# Editing a minibinder against a SocA-like Panacea domain protein

A phenylalanine on one of the target's helices is the landmark of this site, with lysines close by and a loop carrying an isoleucine and a tyrosine to one side. The target is an antitoxin SocA-like Panacea domain-containing protein from Campylobacterales, possibly a single domain of it, and the binder is a three-helix minibinder of 66 residues. All structures and binding outcomes here are computed predictions, and none comes from an assay.

Target sequence: MKAENVAKHIINYCLSINNPISNLQLQKILYFIDIYYLIRTNKRLIEDENFKAWDYGPVIENVYKKYSFFASNPINIYQNFTEEFNENIKGELYGYIDKLSKMYPSVLVEKSHELGSPWDKTKRYEIILPELLEEYASNFRK

Starting binder sequence: MPLTPEEKREAIALAISLVDDAASPEDKRRVVQALRDAAELYDPGSPAALIFRLAYYGGKKYKESQ

The predicted pose of the binder on its target:
Amino acid sequence: MKAENVAKHIINYCLSINNPISNLQLQKILYFIDIYYLIRTNKRLIEDENFKAWDYGPVIENVYKKYSFFASNPINIYQNFTEEFNENIKGELYGYIDKLSKMYPSVLVEKSHELGSPWDKTKRYEIILPELLEEYASNFRK
Amino acid sequence: MPLTPEEKREAIALAISLVDDAASPEDKRRVVQALRDAAELYDPGSPAALIFRLAYYGGKKYKESQ
Repeated sequence: MKAENVAKHIINYCLSINNPISNLQLQKILYFIDIYYLIRTNKRLIEDENFKAWDYGPVIENVYKKYSFFASNPINIYQNFTEEFNENIKGELYGYIDKLSKMYPSVLVEKSHELGSPWDKTKRYEIILPELLEEYASNFRK
Repeated sequence: MPLTPEEKREAIALAISLVDDAASPEDKRRVVQALRDAAELYDPGSPAALIFRLAYYGGKKYKESQ
């Protein structure tokens, strides 16, 4: 799925539960649900973009740019999208989005900075290699 | 630093895309109002320049500041 479309699902869900999120929260949620999907399916949810290791955690630049007009404010608009999550995992993804959206932004940033995480292993402002995400995800499979 | 003409065109294109992607006429009005509120709070050249610098230069893409 395209990163932009995943972002729209996150935005719409959070707004529907009256908990609209900021661009910073959106980027962290994208990162964590992409890793979760990788754990569960052995495939990336986000197929067209890579994360970069910014100072405040992982970012997909094209998504960040699109919502930069909100600055630090909640993204309080419903978005059009063309794809829905796979029905087999949709409930799990929204359940995780719900949980992540209720964390303070600083907690999301701190979790993305975890020692040994893909972000931590990437030089600042460089692409977080998909191989690092895959390696990290493999540690959570039994 | 002020936006270049190309950066301004990109900013306008992103704003239009955001309006077009809004799901309903009400959501489109909210986007337009958010853009208008940002302009009223900040000098259009200065606040827009800051927002687009954060969008374009937060990573490694801003070569002119290096």

In the starting model, binder residues L14, A15, L18, L35 and F52 surround that phenylalanine, target F69. Binder D21 forms salt bridges with target K8 and K66, while binder A23, D27, R30 and V31 lie along the target loop around I77 and Y78. Each step edits the parent sequence, meaning the best design up to that point, and is compared with it.

Step 1. The edit is L35F, and the predicted call is that it enhances binding. Position 35, on binder helix 2, rests against target F69 as either residue, and an aromatic ring may be the better partner for that phenylalanine. The pose also shifts: binder A55 reaches F69 as A15 leaves it, and binder Y56 and K60 stop packing against target K65 and Y125, respectively. The gain may therefore owe something to the new placement. L35F is carried forward.

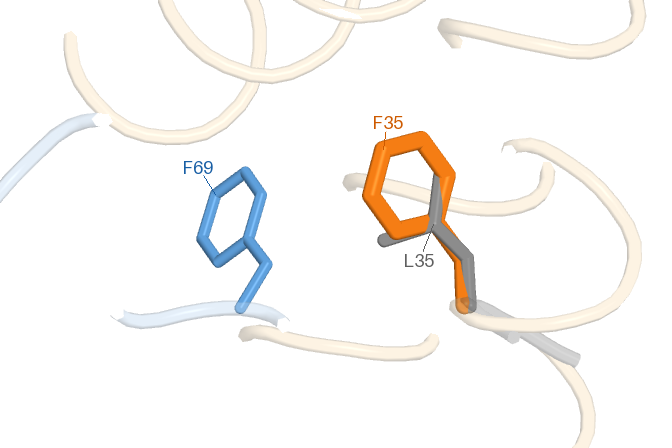
L35F beside target F69, with the old side chain in gray, the new one in orange and the target in blue. The close-ups each come from a single predicted structure, whose polar contacts are dashed; only those that persist from model to model count as bonds in the text.

Step 2. In the presence of L18I, A22N and F52Q, predicted binding appears greatly diminished. In the parent sequence, L18 on helix 1 sits against target K66, Y67 and F69, loop residue A22 makes a backbone hydrogen bond to target N80, and F52 on helix 3 touches F69. The variant cannot be placed reliably on the target. A β-branched residue at 18 and a polar one at 52 might disturb the cover over F69, but the three effects cannot be separated. The edits are dropped.

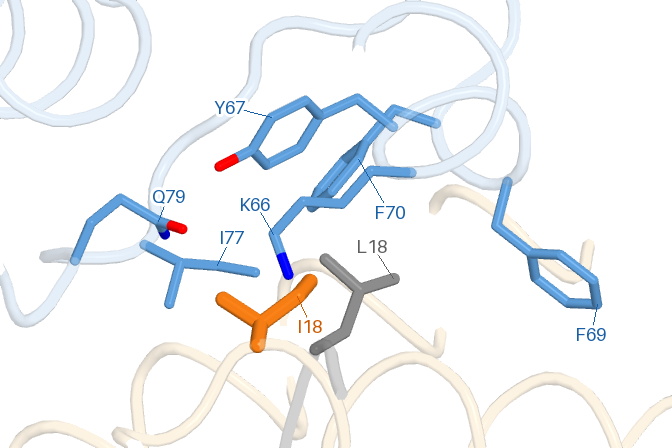
L18I with target K66, Y67, F69, F70, I77 and Q79.

Step 3. Relative to the parent sequence, a binder with V19L and K63L is predicted to bind far better. Neither position 19 on helix 1 nor position 63 on helix 3 has a lasting contact with the target, before or after, so the contacts do not explain the gain. Leucine favors helices and might steady the binder's own fold. Both edits are kept.

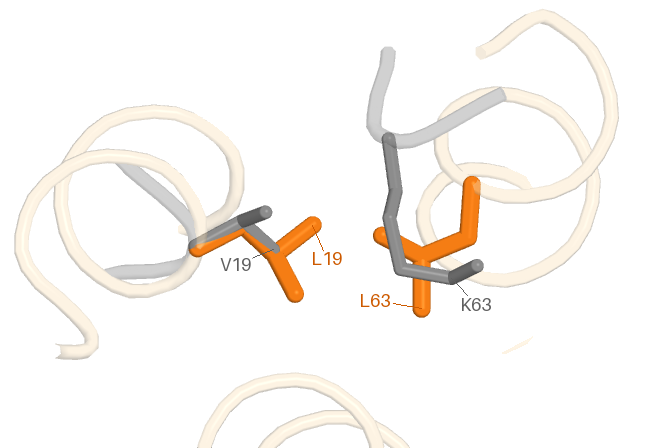
V19L and K63L, with no target residue near enough to draw.

Step 4. As a result of L14R, A15Q and A23S, much predicted affinity is lost. On helix 1, L14 lies across target K65, K66 and F69, whereas R14 reaches only K65 and sets a positive charge beside it. Q15 still touches F69. In the loop, S23 keeps the backbone pairing with target Y78 and adds hydrogen bonds to Y78 and N80, but gives up packing on Q79. Elsewhere, binder L18 gains target I77, and binder A38 meets F69 as A55 leaves it. The arginine is a plausible cause, though it is not tested alone, and none of the edits is kept.

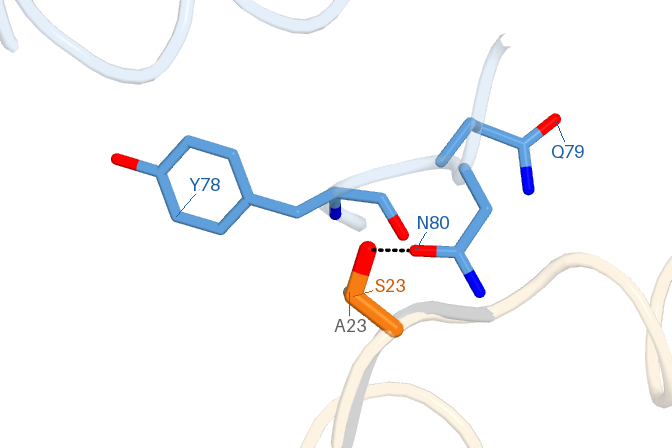
A23S with target Y78, Q79 and N80.

Step 5. A34I and F35Y on the binder: predicted binding is down against the parent sequence. On helix 2, I34 keeps alanine's contact with target F70 and extends to I77, while Y35 stays on F69. Earlier in that helix, D27 loses its packing and hydrogen bond with target Y78, and R30 comes off target N76. The added bulk may lever the helix away from the target loop. Both edits are set aside.

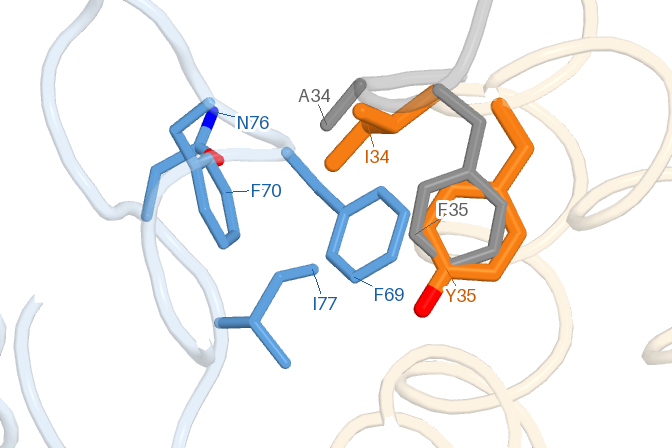
A34I and F35Y with target F69, F70, N76 and I77.

Step 6. If the binder is edited by I12L, it is expected to bind the target more strongly. This helix 1 position makes no consistent target contact as either residue, so the interface offers no explanation. Leucine may simply sit better in the helix than β-branched isoleucine. I12L joins the parent sequence.

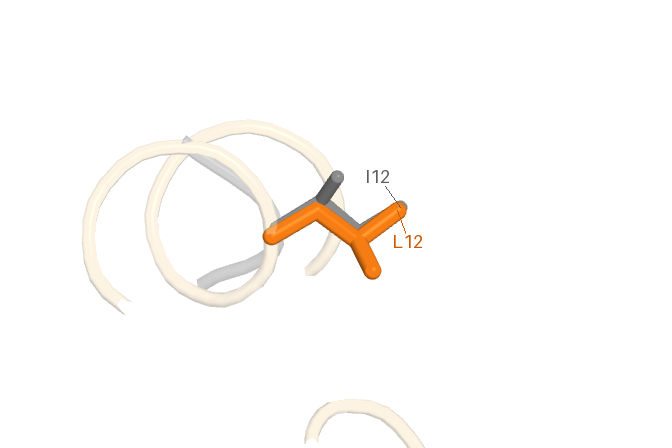
I12L, with no target residue within drawing distance.

Step 7. The edits are A38L, A39R and A48P, and the predicted call is that they sharply reduce binding. On helix 2, A38 only grazes target F69 and A71, while L38 presses against F69, F70 and A71. Neighboring position 39 and loop position 48 stay off the target. Binder A15 and L18 gain target F69 and I77, respectively, but binder A23 loses target Q79 and binder R30 loses target N76. Extra packing near F69 seems to come at a cost along the target loop. The parent sequence is unchanged.

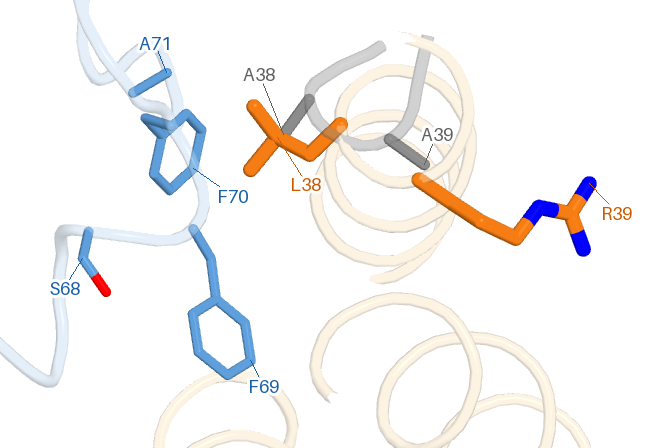
A38L and A39R with target S68, F69, F70 and A71.

Step 8. In the presence of A38L alone, modelled binding appears much diminished. The leucine merely brushes target F69, A71 and N73, little more than alanine does. The contacts with target Q79 and N76 again disappear, as does that of binder A34 with target F70. This suggests that the present parent sequence has no good place for a larger side chain at 38. The edit is not kept here.

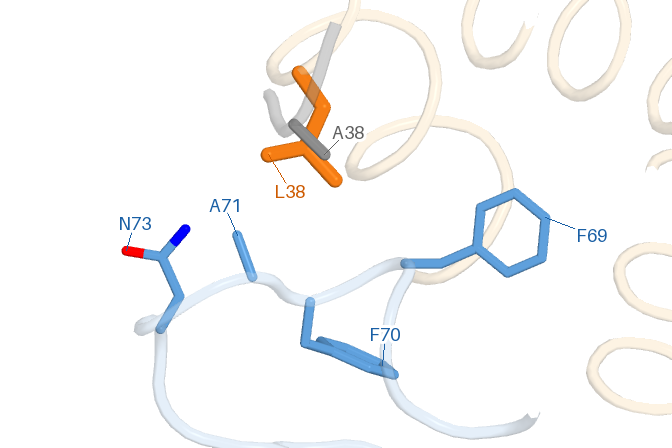
A38L with target F69, F70, A71 and N73.

Step 9. Relative to the parent sequence, S46G is predicted to bind worse. This binder loop position stays clear of the target either way. Binder A15 and L18 actually gain packing on target F69 and I77, so the contacts do not account for the decline. Glycine may loosen the loop, and S46 stays.

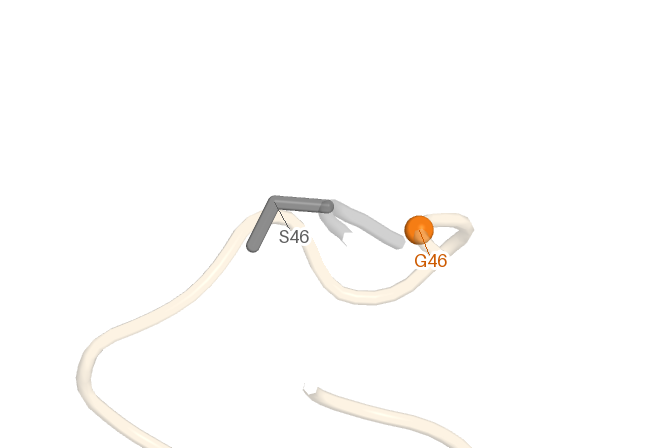
S46G, with no target residue close enough to show.

Step 10. As a result of D21W, a large part of the predicted affinity is lost. D21, on helix 1, forms salt bridges with target K8 and K66, packs against K8 and Q79, and pairs its backbone with that of N80. With tryptophan, no dependable pose emerges. The small acid seems to suit these lysines despite the like charge of target E4 nearby, and a bulky neutral ring cannot supply the same pairing. D21 is retained.

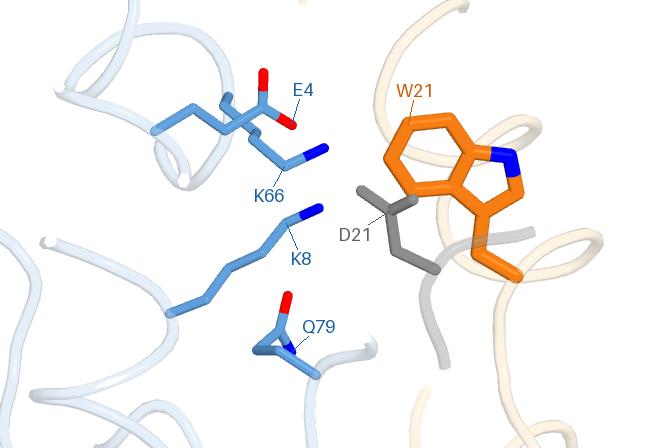
D21W with target E4, K8, K66 and Q79.

Step 11. A38L, A39R and F52A on the binder: predicted binding is up against the parent sequence. L38 now sits against target F69, the shortened residue 52 withdraws from it, and R39 has no regular target contact. Binder A15 and I51 also close on F69. Since A38L fares badly in steps 7 and 8, where F52 is present, removing that ring may make room for the leucine. No variant isolates F52A, so the gain belongs to the set, and all three edits are carried forward.

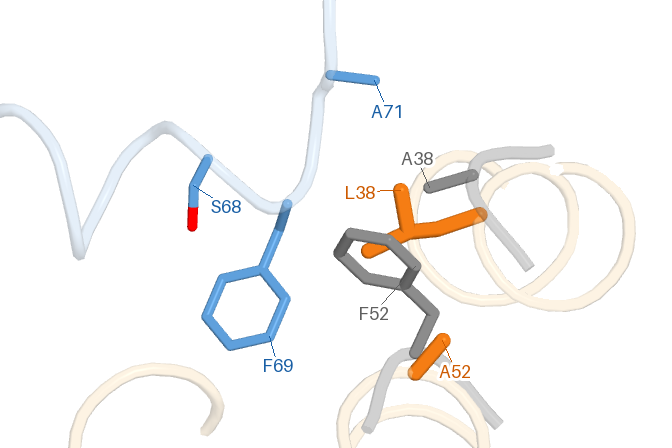
A38L and F52A with target S68, F69 and A71.

Step 12. If the binder is edited by L14G and D21A, it is expected to bind far less strongly. G14 keeps only a faint touch on target F69 in place of leucine's packing on K65, K66 and F69. A21 preserves the backbone hydrogen bond to target N80 but loses the salt bridges and packing. Binder S17 also loses its hydrogen bond to K66, and binder A15 and I51 leave F69. Either truncation could be responsible, and both are discarded.

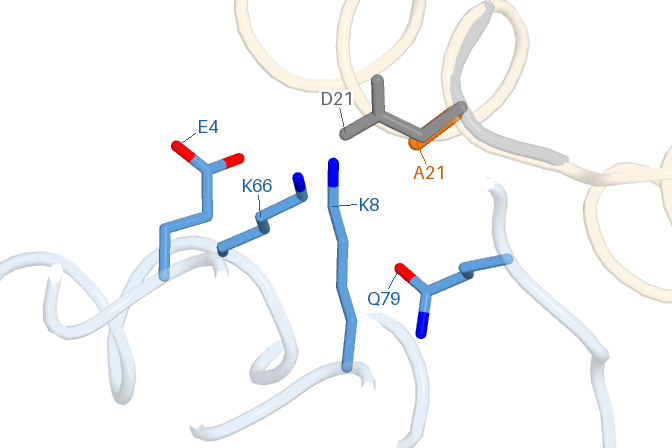
D21A with target E4, K8, K66 and Q79.

Step 13. The edits are A48P and A49T, and the predicted call is that they enhance binding. Both lie in the loop before helix 3, out of regular contact with the target. Nearby, binder I51 moves from target F69 onto W54, Y64 and K65, while binder L14 and D21 give up packing on target K66 and Q79, respectively. Proline restricts the backbone, so the pair may act by resetting the start of helix 3. Both are kept, with no way to divide the credit.

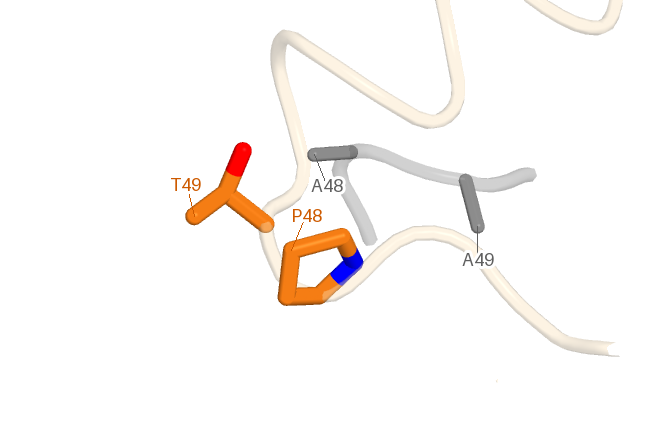
A48P and A49T, with the old binder laid onto the new pose and no target residue near enough to draw.

Step 14. In the presence of A11G, predicted binding appears essentially unaffected. Alanine and glycine alike only skim target F69 from helix 1, so the methyl group probably contributes little. The parent sequence keeps A11.

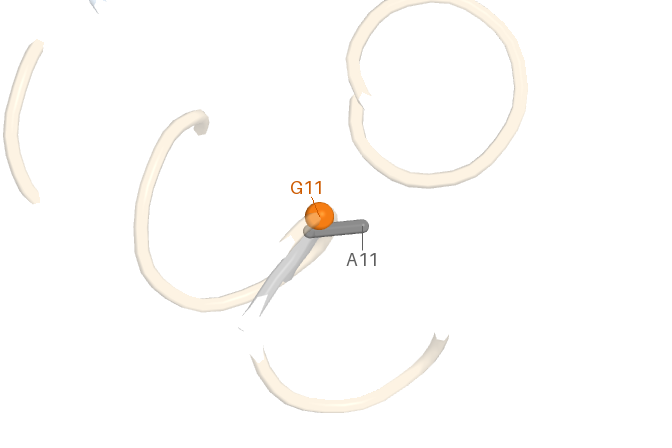
A11G, with no target residue close enough to be included.

Step 15. Relative to the parent sequence, V31A is predicted to bind far worse. V31 on helix 2 rests on target I77, and the alanine variant has no trustworthy placement. Trimming the valine probably leaves a gap in a hydrophobic contact that helps seat this helix. V31 stays.

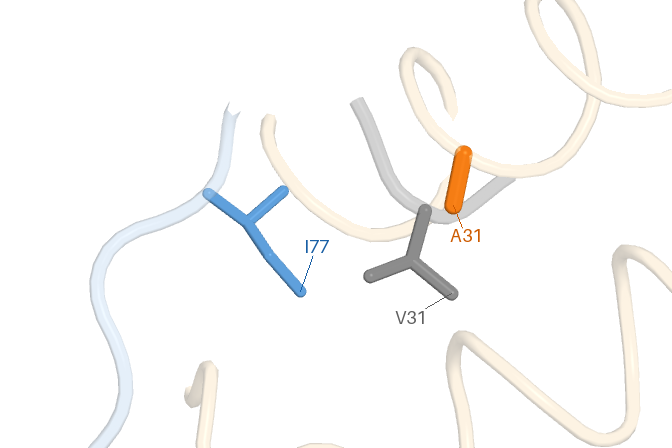
V31A with target I77, the variant laid onto the earlier design's pose.

Step 16. As a result of D27F, predicted affinity falls steeply. D27 on helix 2 lies against target I77 and Y78 and hydrogen-bonds to the Y78 backbone, whereas the variant's position on the target is uncertain. Phenylalanine cannot make that bond and may be too large for the space, even beside hydrophobic neighbors. The edit is dropped.

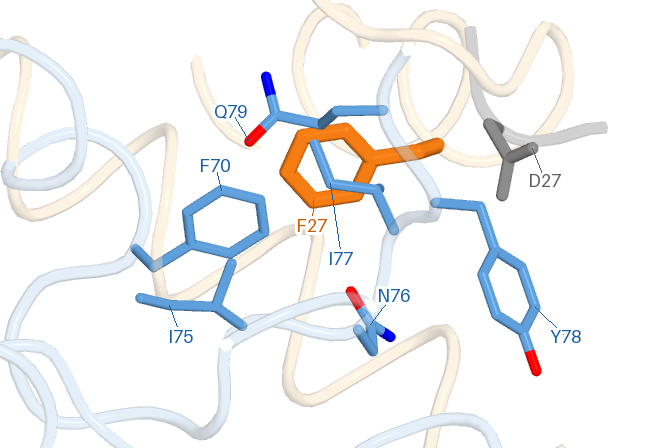
D27F with target F70, I75, N76, I77, Y78 and Q79, the variant laid onto the earlier design's pose.

Step 17. G58V on the binder: predicted binding is far down against the parent sequence. On helix 3, glycine hardly reaches target F69, while valine makes full contact, and binder L14 regains target K66. However, binder I51 loses target W54 and binder A55 loses target S68. The valine may act as a wedge that displaces the rest of helix 3. G58 is retained.

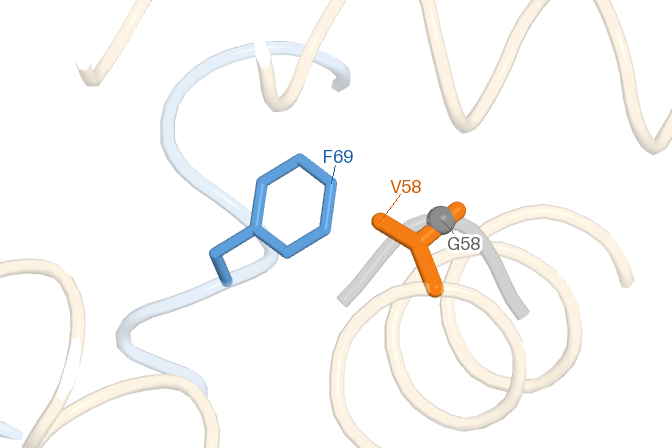
G58V with target F69.

Step 18. If the binder is edited by E10W, it is expected to bind much less strongly. E10 on helix 1 forms a salt bridge with target K65. Tryptophan only lies against that lysine, and binder A23 also loses target Q79. Packing appears to be a poor substitute for the charge pair, and E10 stays.

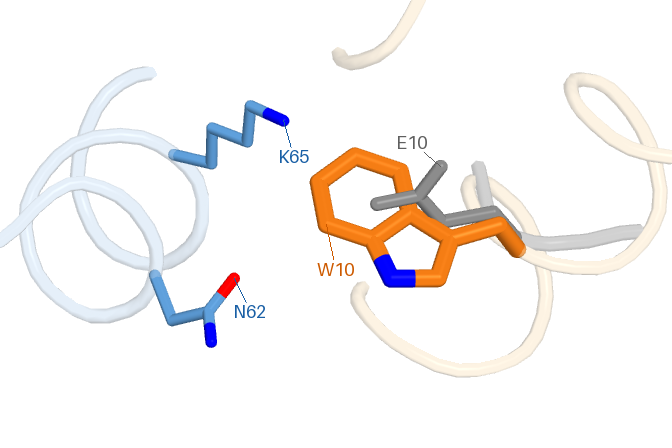
E10W with target N62 and K65.

Step 19. The edits are S17D and D21Q, and the predicted call is that they greatly reduce binding. In the parent sequence, S17 hydrogen-bonds to target K66 and D21 bridges to K8 and K66, but the variant yields no credible pose. The edits move the negative charge one turn along helix 1, which suggests that its exact location matters, although their effects are not separated. Neither is kept.

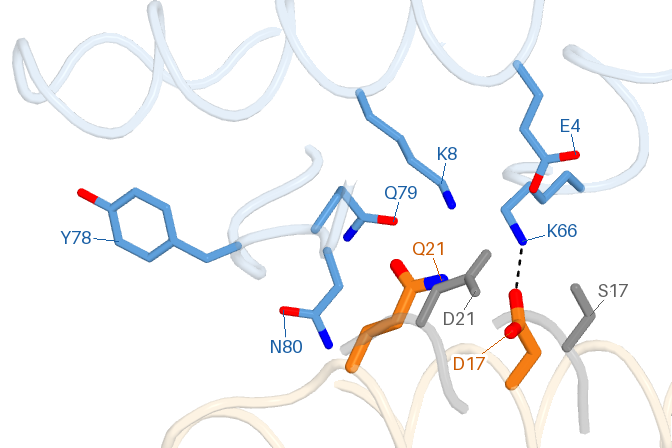
D21Q and S17D with target E4, K8, K66, Y78, Q79 and N80.

The best design overall comes from step 13 and carries I12L, V19L, L35F, A38L, A39R, A48P, A49T, F52A and K63L. It is predicted to bind far better than the start, and its interface is modelled with confidence.

Final binder sequence: MPLTPEEKREALALAISLLDDAASPEDKRRVVQAFRDLRELYDPGSPPTLIARLAYYGGKKYLESQ

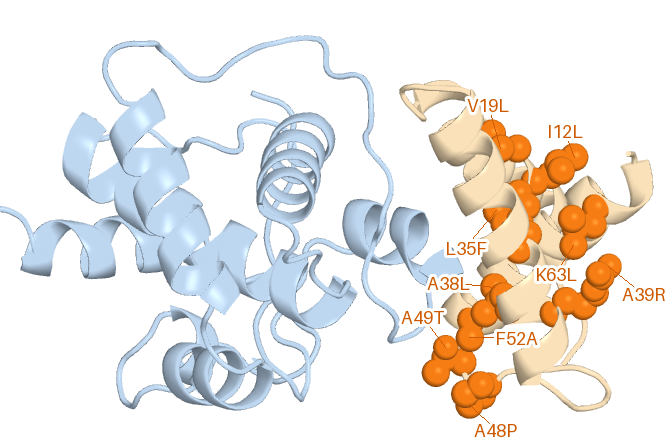
The whole final complex, with the target in pale blue, the binder in pale orange and side chains that differ from the start as orange spheres.

The predictions favor a fitted hydrophobic cover over target F69, built from binder L14, A15, L18, F35, L38 and A55, with phenylalanine preferred to leucine at 35. Beside it, binder I51 lies on target W54, Y64 and K65. The target's lysines call for acidic or polar partners: binder E10 for K65, S17 for K66, and D21 for K8 and K66. Along the target loop, the models favor valine at binder position 31 against I77 and aspartate at 27 bonded to the Y78 backbone, supported by binder A23 and R30. Positions off the interface also matter, with predicted gains from leucine at 12, the leucine pair at 19 and 63, and P48 with T49.

The predictions argue against replacing binder E10, D21 or D27 with aromatic residues, shrinking V31, putting valine at 58 or putting glycine at 46. Arginine or glycine at 14 and extra bulk at 34 and 35 are also suspect, though seen only in combinations. More contact with target F69 is not favored for its own sake: leucine at 38 is part of a predicted improvement only when it arrives with A39R and F52A, which suggests that bulk added around this ring needs room made for it.